# Minibinder design against a Bacillota phage protein

A phenylalanine near the start of a helix is the landmark of this site on a phage protein from Bacillota. The binder has 64 residues and approaches with two helices and an N-terminal loop. All structures and binding effects described here are computed, not measured.

Target sequence: MLKQKTVKINGKEFTIQRIPFKSYMDMIDRHSNKYGILMKSPYIEELFKHCVINPKIKMSDFDDDFETAGKLVNEIESFLQTKVNPSSSEKESKE

Starting binder, the first working design: DEDDPRLFYRWLRRKIRRFRRLAREDEGGELQGQFEDDREFYLSRYRRFRRNFGDELADEEEDD

Predicted structure:
């Protein structure tokens, strides 16, 4: 269930991991304020904590490189929305 | 099941509708921009999700 992949962003490599849809929805809802508005910083911190396996990172590691942080979030969220079946034959293994 | 695409689809649509309404009701208010930002956040995820899961969700989306 918890598939991983390695992505390269601006010359840096990151190993990212999927989480279930329910976990992702709960993460966003947990970090929404009293108006329902998503608090982006705590959301991204939790996303990195649970979905970035290597290297171990914090948002502050990107203070001078917000482009990389944004692309990493996008890669994680894209990976979460790819179909996941243990027996799926749609795996794109053309390497 | 925790990884049910229909639950995620409905949750996304609910978020989009909610923030569209809130932005309209707060037109000219201090929170309108934030409601619109959240609407776009969920809308972009919805478009990607639909592209990946469209066959499984076509009946729910194409009905008026």
């Amino acid at each position: 269930m918890l598939k991983q992949k390695t992505v390269k962003i601006n010359g840096k490599e990151f190993t990212i991991q999927r989480i279930p849809f329910k976990s992702y929805m709960d993460m966003i809802d947990r970090h929404s304020n009293k108006y329902g508005i998503l608090m982006k910083s705590p959301y991204i911190e939790e996303l990195f904590k649970h979905c970035v396996i290597n290297p171990k990172i914090k948002m502050s590691d990107f203070d001078d490189d917000f482009e990389t942080a944004g692309k990493l979030v996008n890669e994680i969220e894209s990976f979460l929305q790819t179909k996941v079946n243990p027996s799926s034959s749609e795996k794109e293994s053309k390497e | 099941d925790e990884d049910d695409p229909r639950l995620f689809y409905r949750w996304l649509r609910r978020k989009i509708r909610r923030f569209r309404r809130l932005a309209r009701e707060d037109e000219g208010g201090e929170l309108q921009g934030q409601f619109e930002d959240d609407r776009e956040f969920y809308l972009s995820r919805y478009r990607r999700f639909r592209r990946n899961f469209g066959d499984e969700l076509a009946d729910e989306e194409e009905d008026d």

That phenylalanine is target Phe21. The site also includes a loop around target Ile37 and a polar helical face bearing target Glu77 and Gln81. Mutations always refer to the binder.

Trial 1. D3P/L31F/R48Y/F49V changes Asp3 and Phe49, both against target Phe21, Leu31 on target Tyr35, and Arg48, which hydrogen-bonds to target Asn74 and Ser78. The variant underperforms badly in silico, with no reliable binding mode. Shrinking a Phe21 partner and removing arginine's flexible hydrogen-bond donor may both contribute.

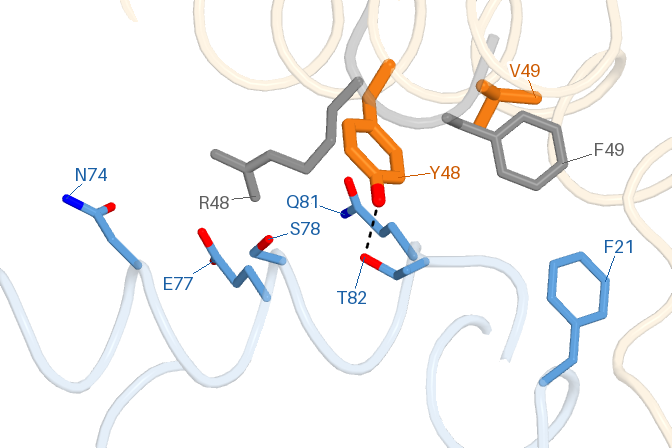
R48Y/F49V near target Phe21, Asn74, Ser78 and Gln81, with old side chains gray, new ones orange and target residues blue. Here and below, any dashes link polar atoms that lie close in one sampled model; a bond that most other predictions lack is treated as absent in the text.

Trial 2. In F8K/W11L/F41W, the outgoing Phe8 touches target Phe21, Tyr24, Met25 and Gln81, Trp11 touches target Met25, Ile28 and Asp29, and Phe41 touches target Leu38 and Tyr43. Binding is predicted to weaken sharply, and the complex becomes uncertain. Placing a charged lysine on a largely nonpolar patch is one plausible cause.

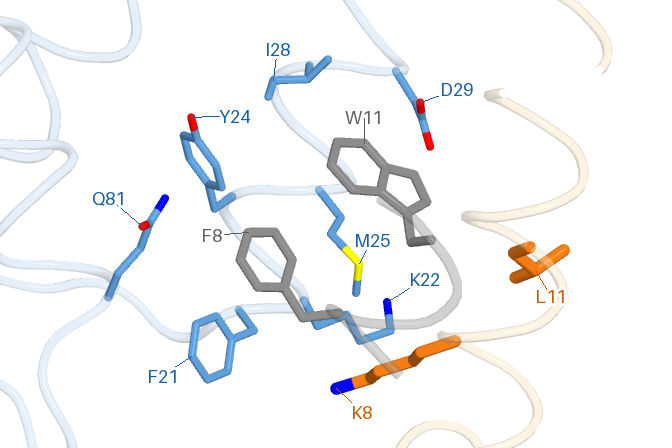
F8K/W11L overlaid on the earlier pose, beside target Phe21, Met25 and Asp29.

Trial 3. E2D/L22Q/Y42H/F53G replaces Glu2, backbone-bonded to target Lys22, Leu22, which grazes target Tyr35, Tyr42 on target Ile28, and Phe53 on target Phe21, Thr82 and Lys83. The calculation strongly disfavors it and finds no dependable placement. Glycine removes a packing ring and may also loosen the second helix.

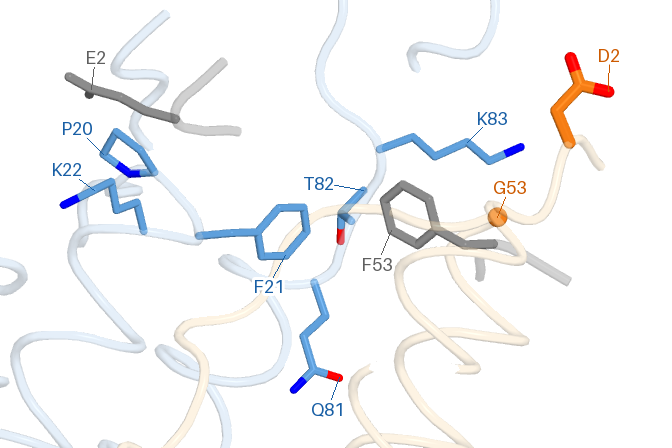
F53G/E2D overlaid on the earlier pose, near target Phe21, Lys22 and Lys83.

Trial 4. L31I/R48H/N52Q/F53A alters Leu31 on target Tyr35 and three second-helix residues: Arg48 by target Ser78, Asn52, bonded to the target Gln81 backbone, and Phe53 on target Phe21. This is a much poorer predicted binder, without a trustworthy pose. Histidine and alanine may be too short to reach their predecessors' partners.

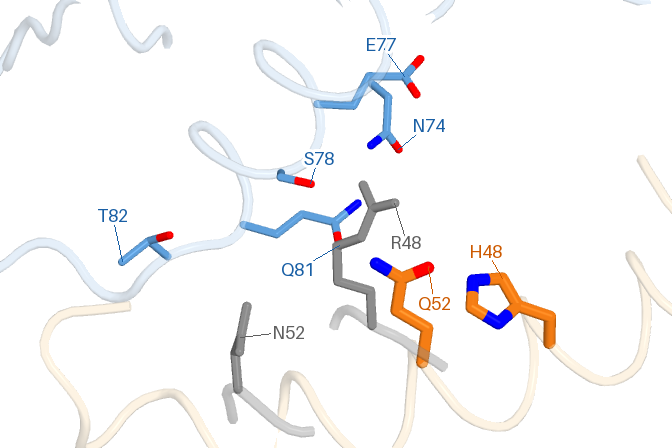
R48H/N52Q overlaid on the earlier pose, facing target Asn74, Ser78 and Gln81.

Trial 5. F41T/R48H/F53D swaps out Phe41 on target Leu38 and Tyr43, Arg48 on target Ser78 and Gln81, and Phe53 on target Phe21. It underperforms heavily in silico, and its docking is unresolved. Trading two rings for small polar groups probably strips much of the second helix's nonpolar contact.

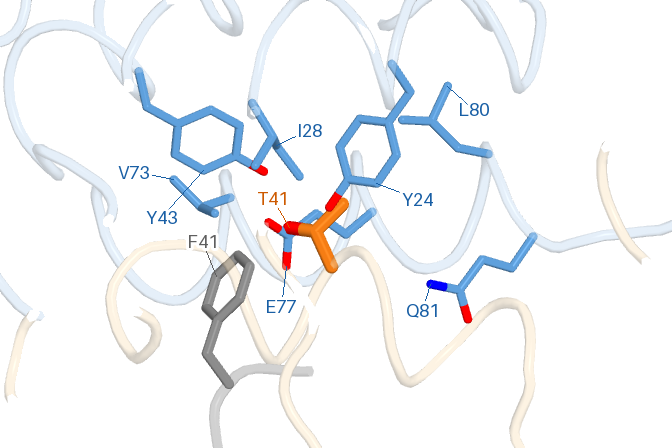
F41T overlaid on the earlier pose, near target Ile28, Tyr43 and Glu77.

Trial 6. E2L/D3M/W11H changes Glu2 and Asp3, which hydrogen-bond to the backbone of target Lys22 and Phe21, and Trp11, which covers target Met25 and bonds to target Asp29. Predicted binding falls steeply, leaving no credible complex. Methionine cannot reproduce aspartate's polar contact, and histidine offers less surface than tryptophan, so either could matter.

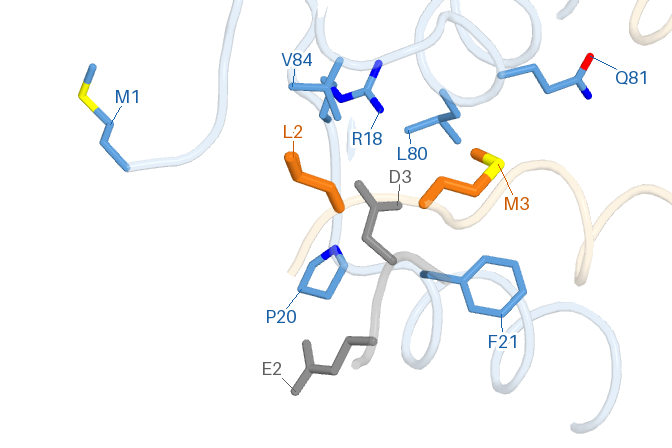
D3M/E2L near target Arg18, Pro20 and Phe21.

Trial 7. L31F/F41M/F53N replaces Leu31 on target Tyr35, Phe41 on target Leu38 and Tyr43, and Phe53 on target Phe21. The calculation disfavors the variant. Phe31 still meets target Tyr35, but Met41 finds no stable partner, and Asn53 leaves target Phe21 for the backbone of target Gln81 and Lys83. Binder Asp38 and Tyr42 also lose contacts. The new hydrogen bonds apparently do not repay the lost packing.

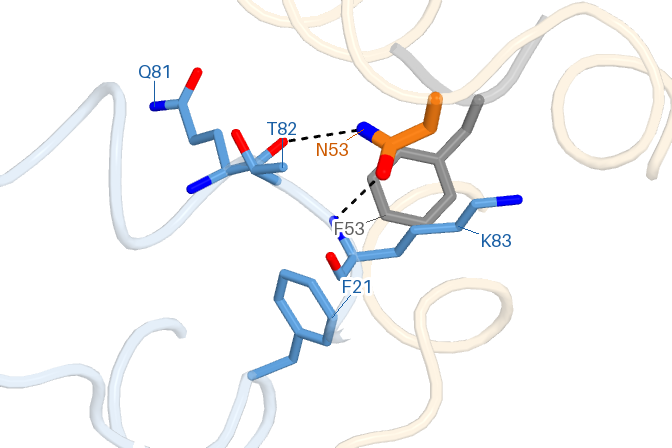
F53N beside target Phe21, Gln81, Thr82 and Lys83.

Trial 8. D3G/R18Y/F35W acts on Asp3, bonded to the target Phe21 backbone, Arg18, which brushes target Tyr35 and Gly36, and Phe35 on target Ile37. The result is a far poorer predicted binder whose position is unclear. Glycine gives up a side-chain hydrogen bond, and tryptophan may crowd the target loop.

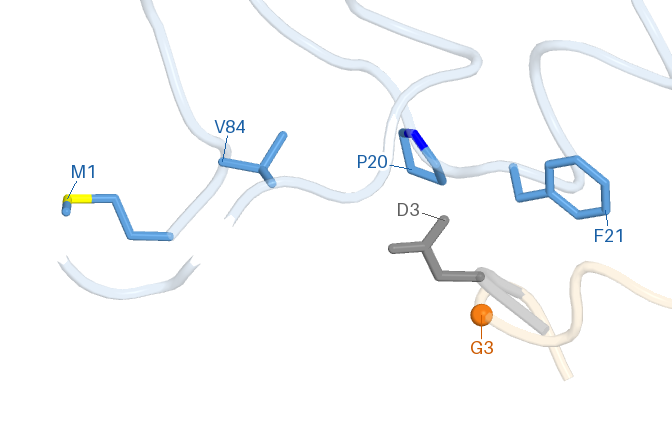
D3G near target Pro20 and Phe21.

Trial 9. E2D/R45L/F53Y changes Glu2 beside target Pro20 and Lys22, Arg45, salt-bridged to target Glu77, and Phe53 on target Phe21, Thr82 and Lys83. It outperforms the starting binder in silico and becomes the working design. Asp2 pairs backbones with target Phe21 as well as Lys22, Leu45 rests on target Tyr24 and Glu77, and Tyr53 keeps a ring on target Phe21. Nonpolar packing may be worth more at position 45 than the salt bridge, though no mutation is tested alone.

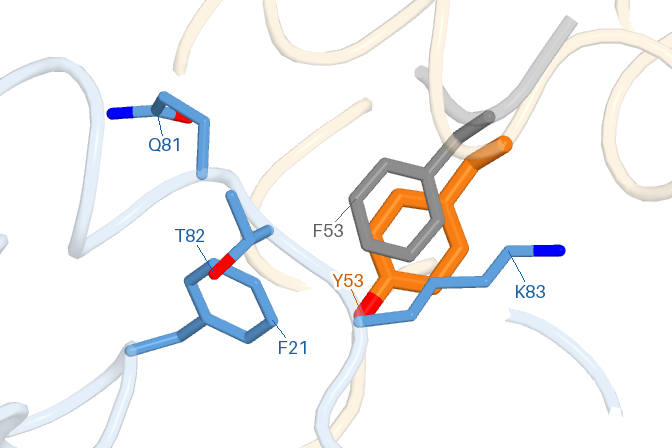
F53Y beside target Phe21, Thr82 and Lys83.

Trial 10. L22F/Q34S/D38F modifies Leu22, at the edge of target Tyr35, and Gln34 and Asp38, both on target Ile37. Asp38 also bonds to the target Leu38 backbone. The set is predicted to weaken binding greatly. Ser34 and Phe38 still touch target Ile37, but the hydrogen bond disappears and binder Phe19 and Phe35 lose loop contacts. A bulky ring at position 38 seems to displace its neighbors.

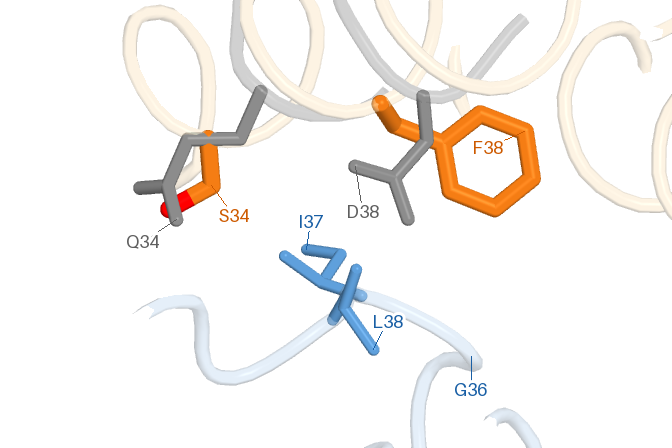
D38F/Q34S against target Gly36, Ile37 and Leu38.

Trial 11. D3N/F8N/L31V replaces Asp3 at the target Phe21 backbone, Phe8 among target Phe21, Tyr24 and Met25, and Leu31 on target Tyr35. The calculation disfavors it by a wide margin and settles on no pose. As in trial 2, a polar residue displaces the Phe8 ring, which makes that mutation a leading suspect.

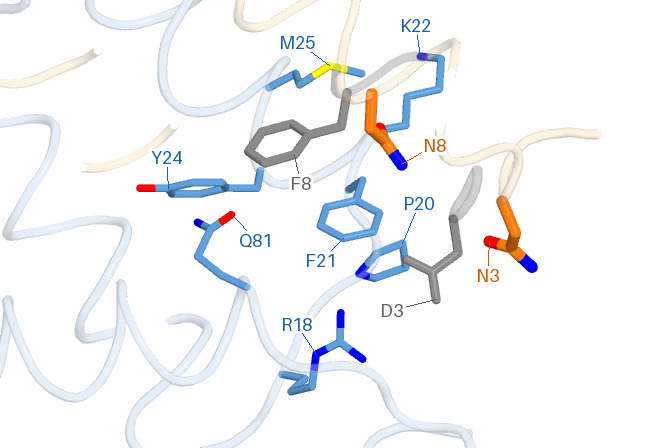
F8N/D3N overlaid on the earlier pose, near target Phe21, Tyr24 and Met25.

Trial 12. D3L/F8Y/N52Q/Y53F changes Asp3, Phe8 and Tyr53, which surround target Phe21, and Asn52, bonded to the target Gln81 backbone. It underperforms severely in silico. Tyr8 retains only target Met25, Leu3 and Gln52 make glancing contacts, and Asp2 loses its backbone pairing, although Phe53 stays on target Phe21. The N-terminal region appears dislodged, perhaps by the added hydroxyl or the loss of a polar anchor.

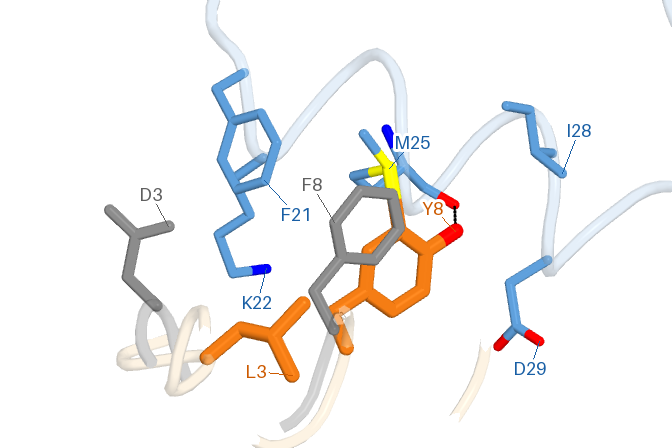
F8Y/D3L near target Phe21, Lys22 and Met25, with the old binder overlaid on the new pose.

Trial 13. L22F/F41Y/R48Y involves Leu22 near target Tyr35, Phe41 on target Ile28, Leu38 and Tyr43, and Arg48, bonded to target Ser78. This is a poorer predicted binder. Tyr41 leaves its nonpolar partners to bond with target Glu77, Tyr48 packs without a hydrogen bond, and Leu45 loses target Tyr24 and Glu77. The hydroxyl at position 41 may gain its partner at the expense of nearby packing.

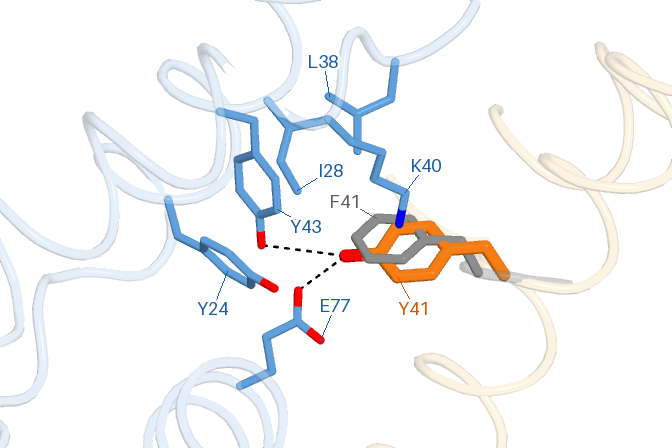
F41Y among target Ile28, Leu38, Tyr43 and Glu77.

Trial 14. F19M/D38T/S44R/F49L changes Phe19 and Asp38 on the target Ile37 loop, Ser44, which has no lasting contact, and Phe49 on target Phe21. The calculation favors it, and all four mutations enter the working design. Arg44 forms a salt bridge with target Glu77, while Thr38 preserves the bond to the target Leu38 backbone. Met19 touches target Gly36, Leu49 stays on target Phe21, and binder Asp3 and Pro5 now pack there too. Restoring a positive partner for target Glu77 while keeping Leu45 is a plausible contributor.

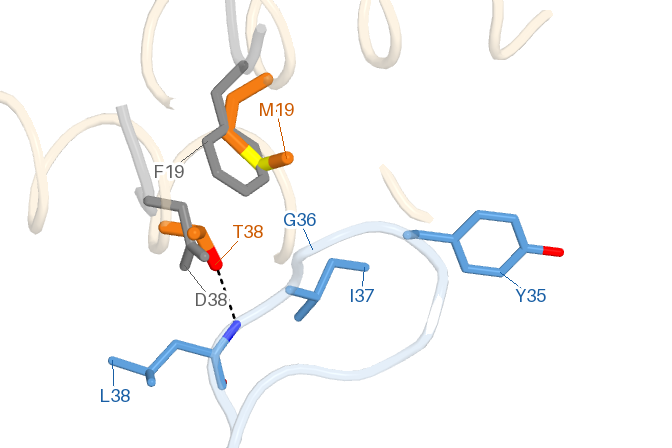
D38T/F19M along target Gly36, Ile37 and Leu38.

Trial 15. D3N/W11Y/E62D replaces Asp3, which touches target Phe21 and salt-bridges target Arg18, Trp11 on target Met25, Ile28 and Asp29, and the noncontacting Glu62. Predicted binding is essentially unchanged, so the working design stands. Asn3 drops the salt bridge but keeps the bond to the target Phe21 backbone. Tyr11 loses target Ile28 yet still covers target Met25 and bonds to target Asp29. Both substitutes seem to preserve the essential chemistry.

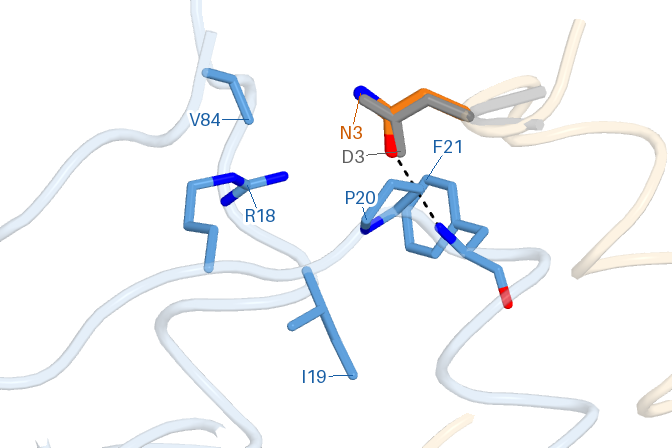
D3N beside target Arg18, Pro20 and Phe21.

Trial 16. P5W/F8P/L45E/E56Q alters Pro5 and Phe8 on target Phe21, Leu45 on target Tyr24 and Gln81, and Glu56, salt-bridged to target Lys83. A large loss of binding is predicted. Trp5 and Gln56 make no persistent contact, Pro8 keeps only target Phe21, and Asp2 loses its bond to target Lys22. Glu45 gains hydrogen bonds but sits close to target Glu77. Charge repulsion and a proline inside the first helix are both likely costs.

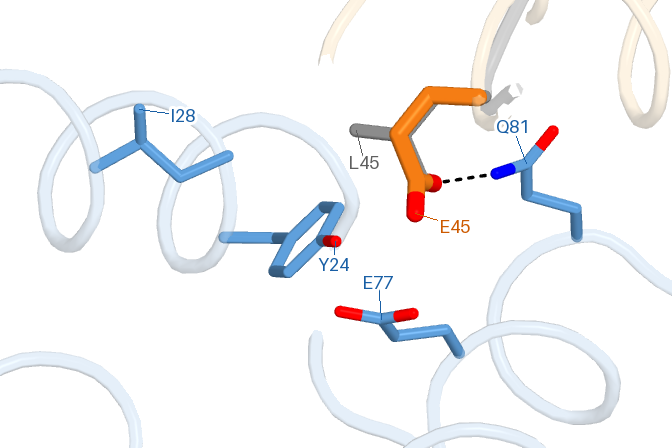
L45E near target Tyr24, Glu77 and Gln81.

Trial 17. D3N/L7V/L49Q changes Asp3 by target Arg18 and Phe21, Leu7 on target Met25, and Leu49 on target Phe21. It is predicted to strengthen binding and becomes the working design. Asn3 keeps its bond to the target backbone, Val7 only skims target Met25, and Trp11 loses its bond to target Asp29. Gln49 stays on target Phe21 while bonding to target Gln81, as Arg48 and the Leu45 backbone now do. That polar network may explain the gain, since D3N brought no evident benefit in trial 15.

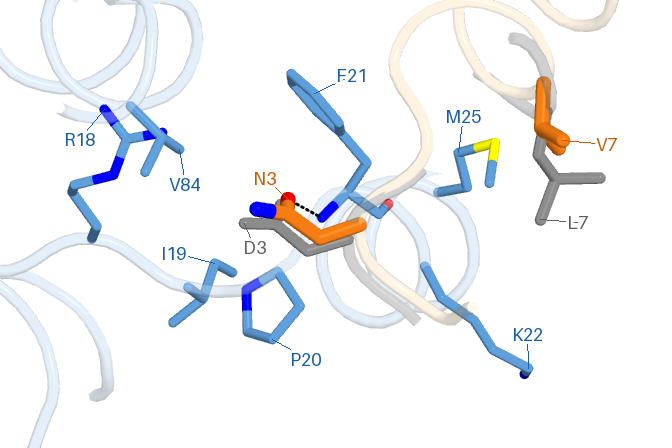
D3N/L7V near target Pro20, Phe21 and Met25.

Trial 18. D2P/N3Y/T38F/R48S replaces Asp2 and Asn3, bonded to the target Phe21 backbone, Thr38, bonded to the target Leu38 backbone, and Arg48, bonded to target Asn74 and Gln81. The variant underperforms drastically in silico and has no convincing pose. Proline lacks a backbone NH, phenylalanine has no polar group and serine is short, so several anchors probably fail together.

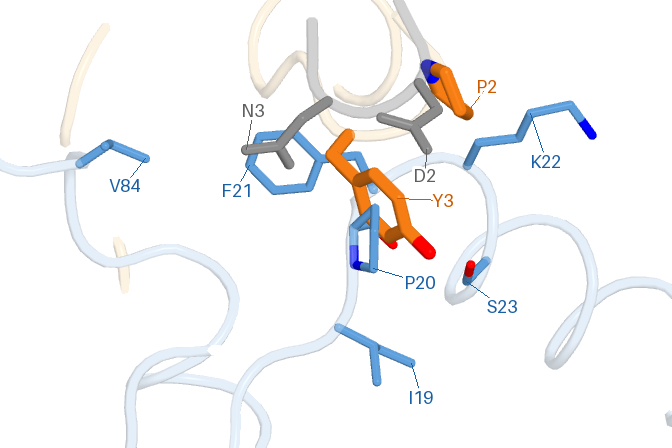
N3Y/D2P overlaid on the earlier pose, beside target Pro20, Phe21 and Lys22.

Trial 19. R18Q/F41Y/N52T changes Arg18 at the fringe of target Tyr35, Phe41 on target Ile28, Leu38 and Tyr43, and Asn52, bonded to the target Gln81 backbone. The calculation disfavors it. Tyr41 bonds to target Tyr24, Tyr43 and Glu77 but leaves target Ile28. Thr52 shifts to target Thr82 and Lys83, and Leu45 stops packing on target Gln81. As in trial 13, extra hydrogen bonds from Tyr41 may not offset the disturbed packing.

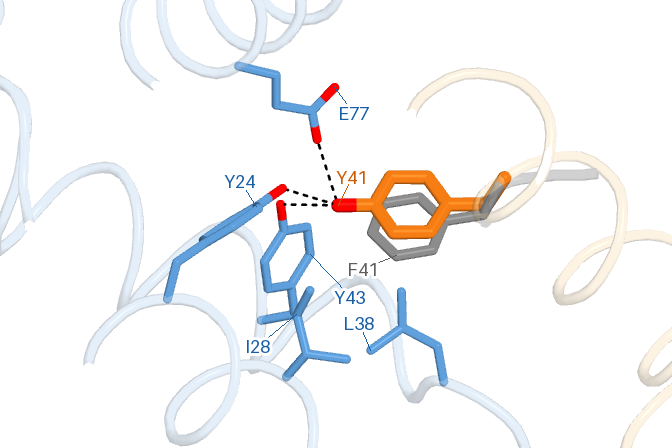
F41Y near target Tyr24, Ile28, Tyr43 and Glu77.

The best design overall is that of trial 17, which includes the mutations from trials 9 and 14. It is a far better predicted binder than the start, with a confidently modelled interface.

Final binder: DDNDPRVFYRWLRRKIRRMRRLAREDEGGELQGQFEDTREFYLRLYRRQRRNYGDELADEEEDD

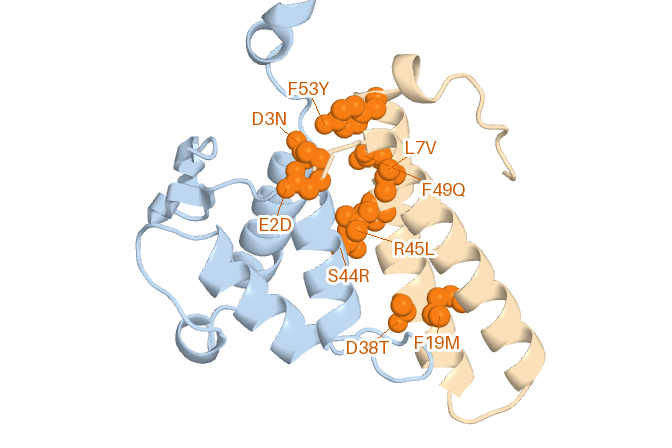
The final complex, with the target pale blue, the binder pale orange and side chains that differ from the start as orange spheres.

Every trial combines mutations, so the preferences at single positions are inferences. Around target Phe21, Tyr24 and Met25, the predictions favor phenylalanine at binder position 8, an aromatic ring at 53, and tryptophan or tyrosine at 11. Aspartate or asparagine at 3 suits the target Phe21 backbone, with Asp2 pairing alongside. On the target Ile37 loop, they favor retaining Leu31 and Phe35, with a small hydrogen-bonding residue such as threonine at 38, and Phe41 nearby on target Ile28, Leu38 and Tyr43.

Facing target Glu77 and Gln81, the favored pattern is arginine at binder positions 44 and 48, leucine at 45, glutamine at 49 and asparagine at 52. The predictions argue against polar residues or proline at 8, small residues at 53, a ring at 38, a negative charge at 45, and replacing Phe41, even with tyrosine. In these models, added hydrogen bonds are most promising when the nonpolar packing around them survives.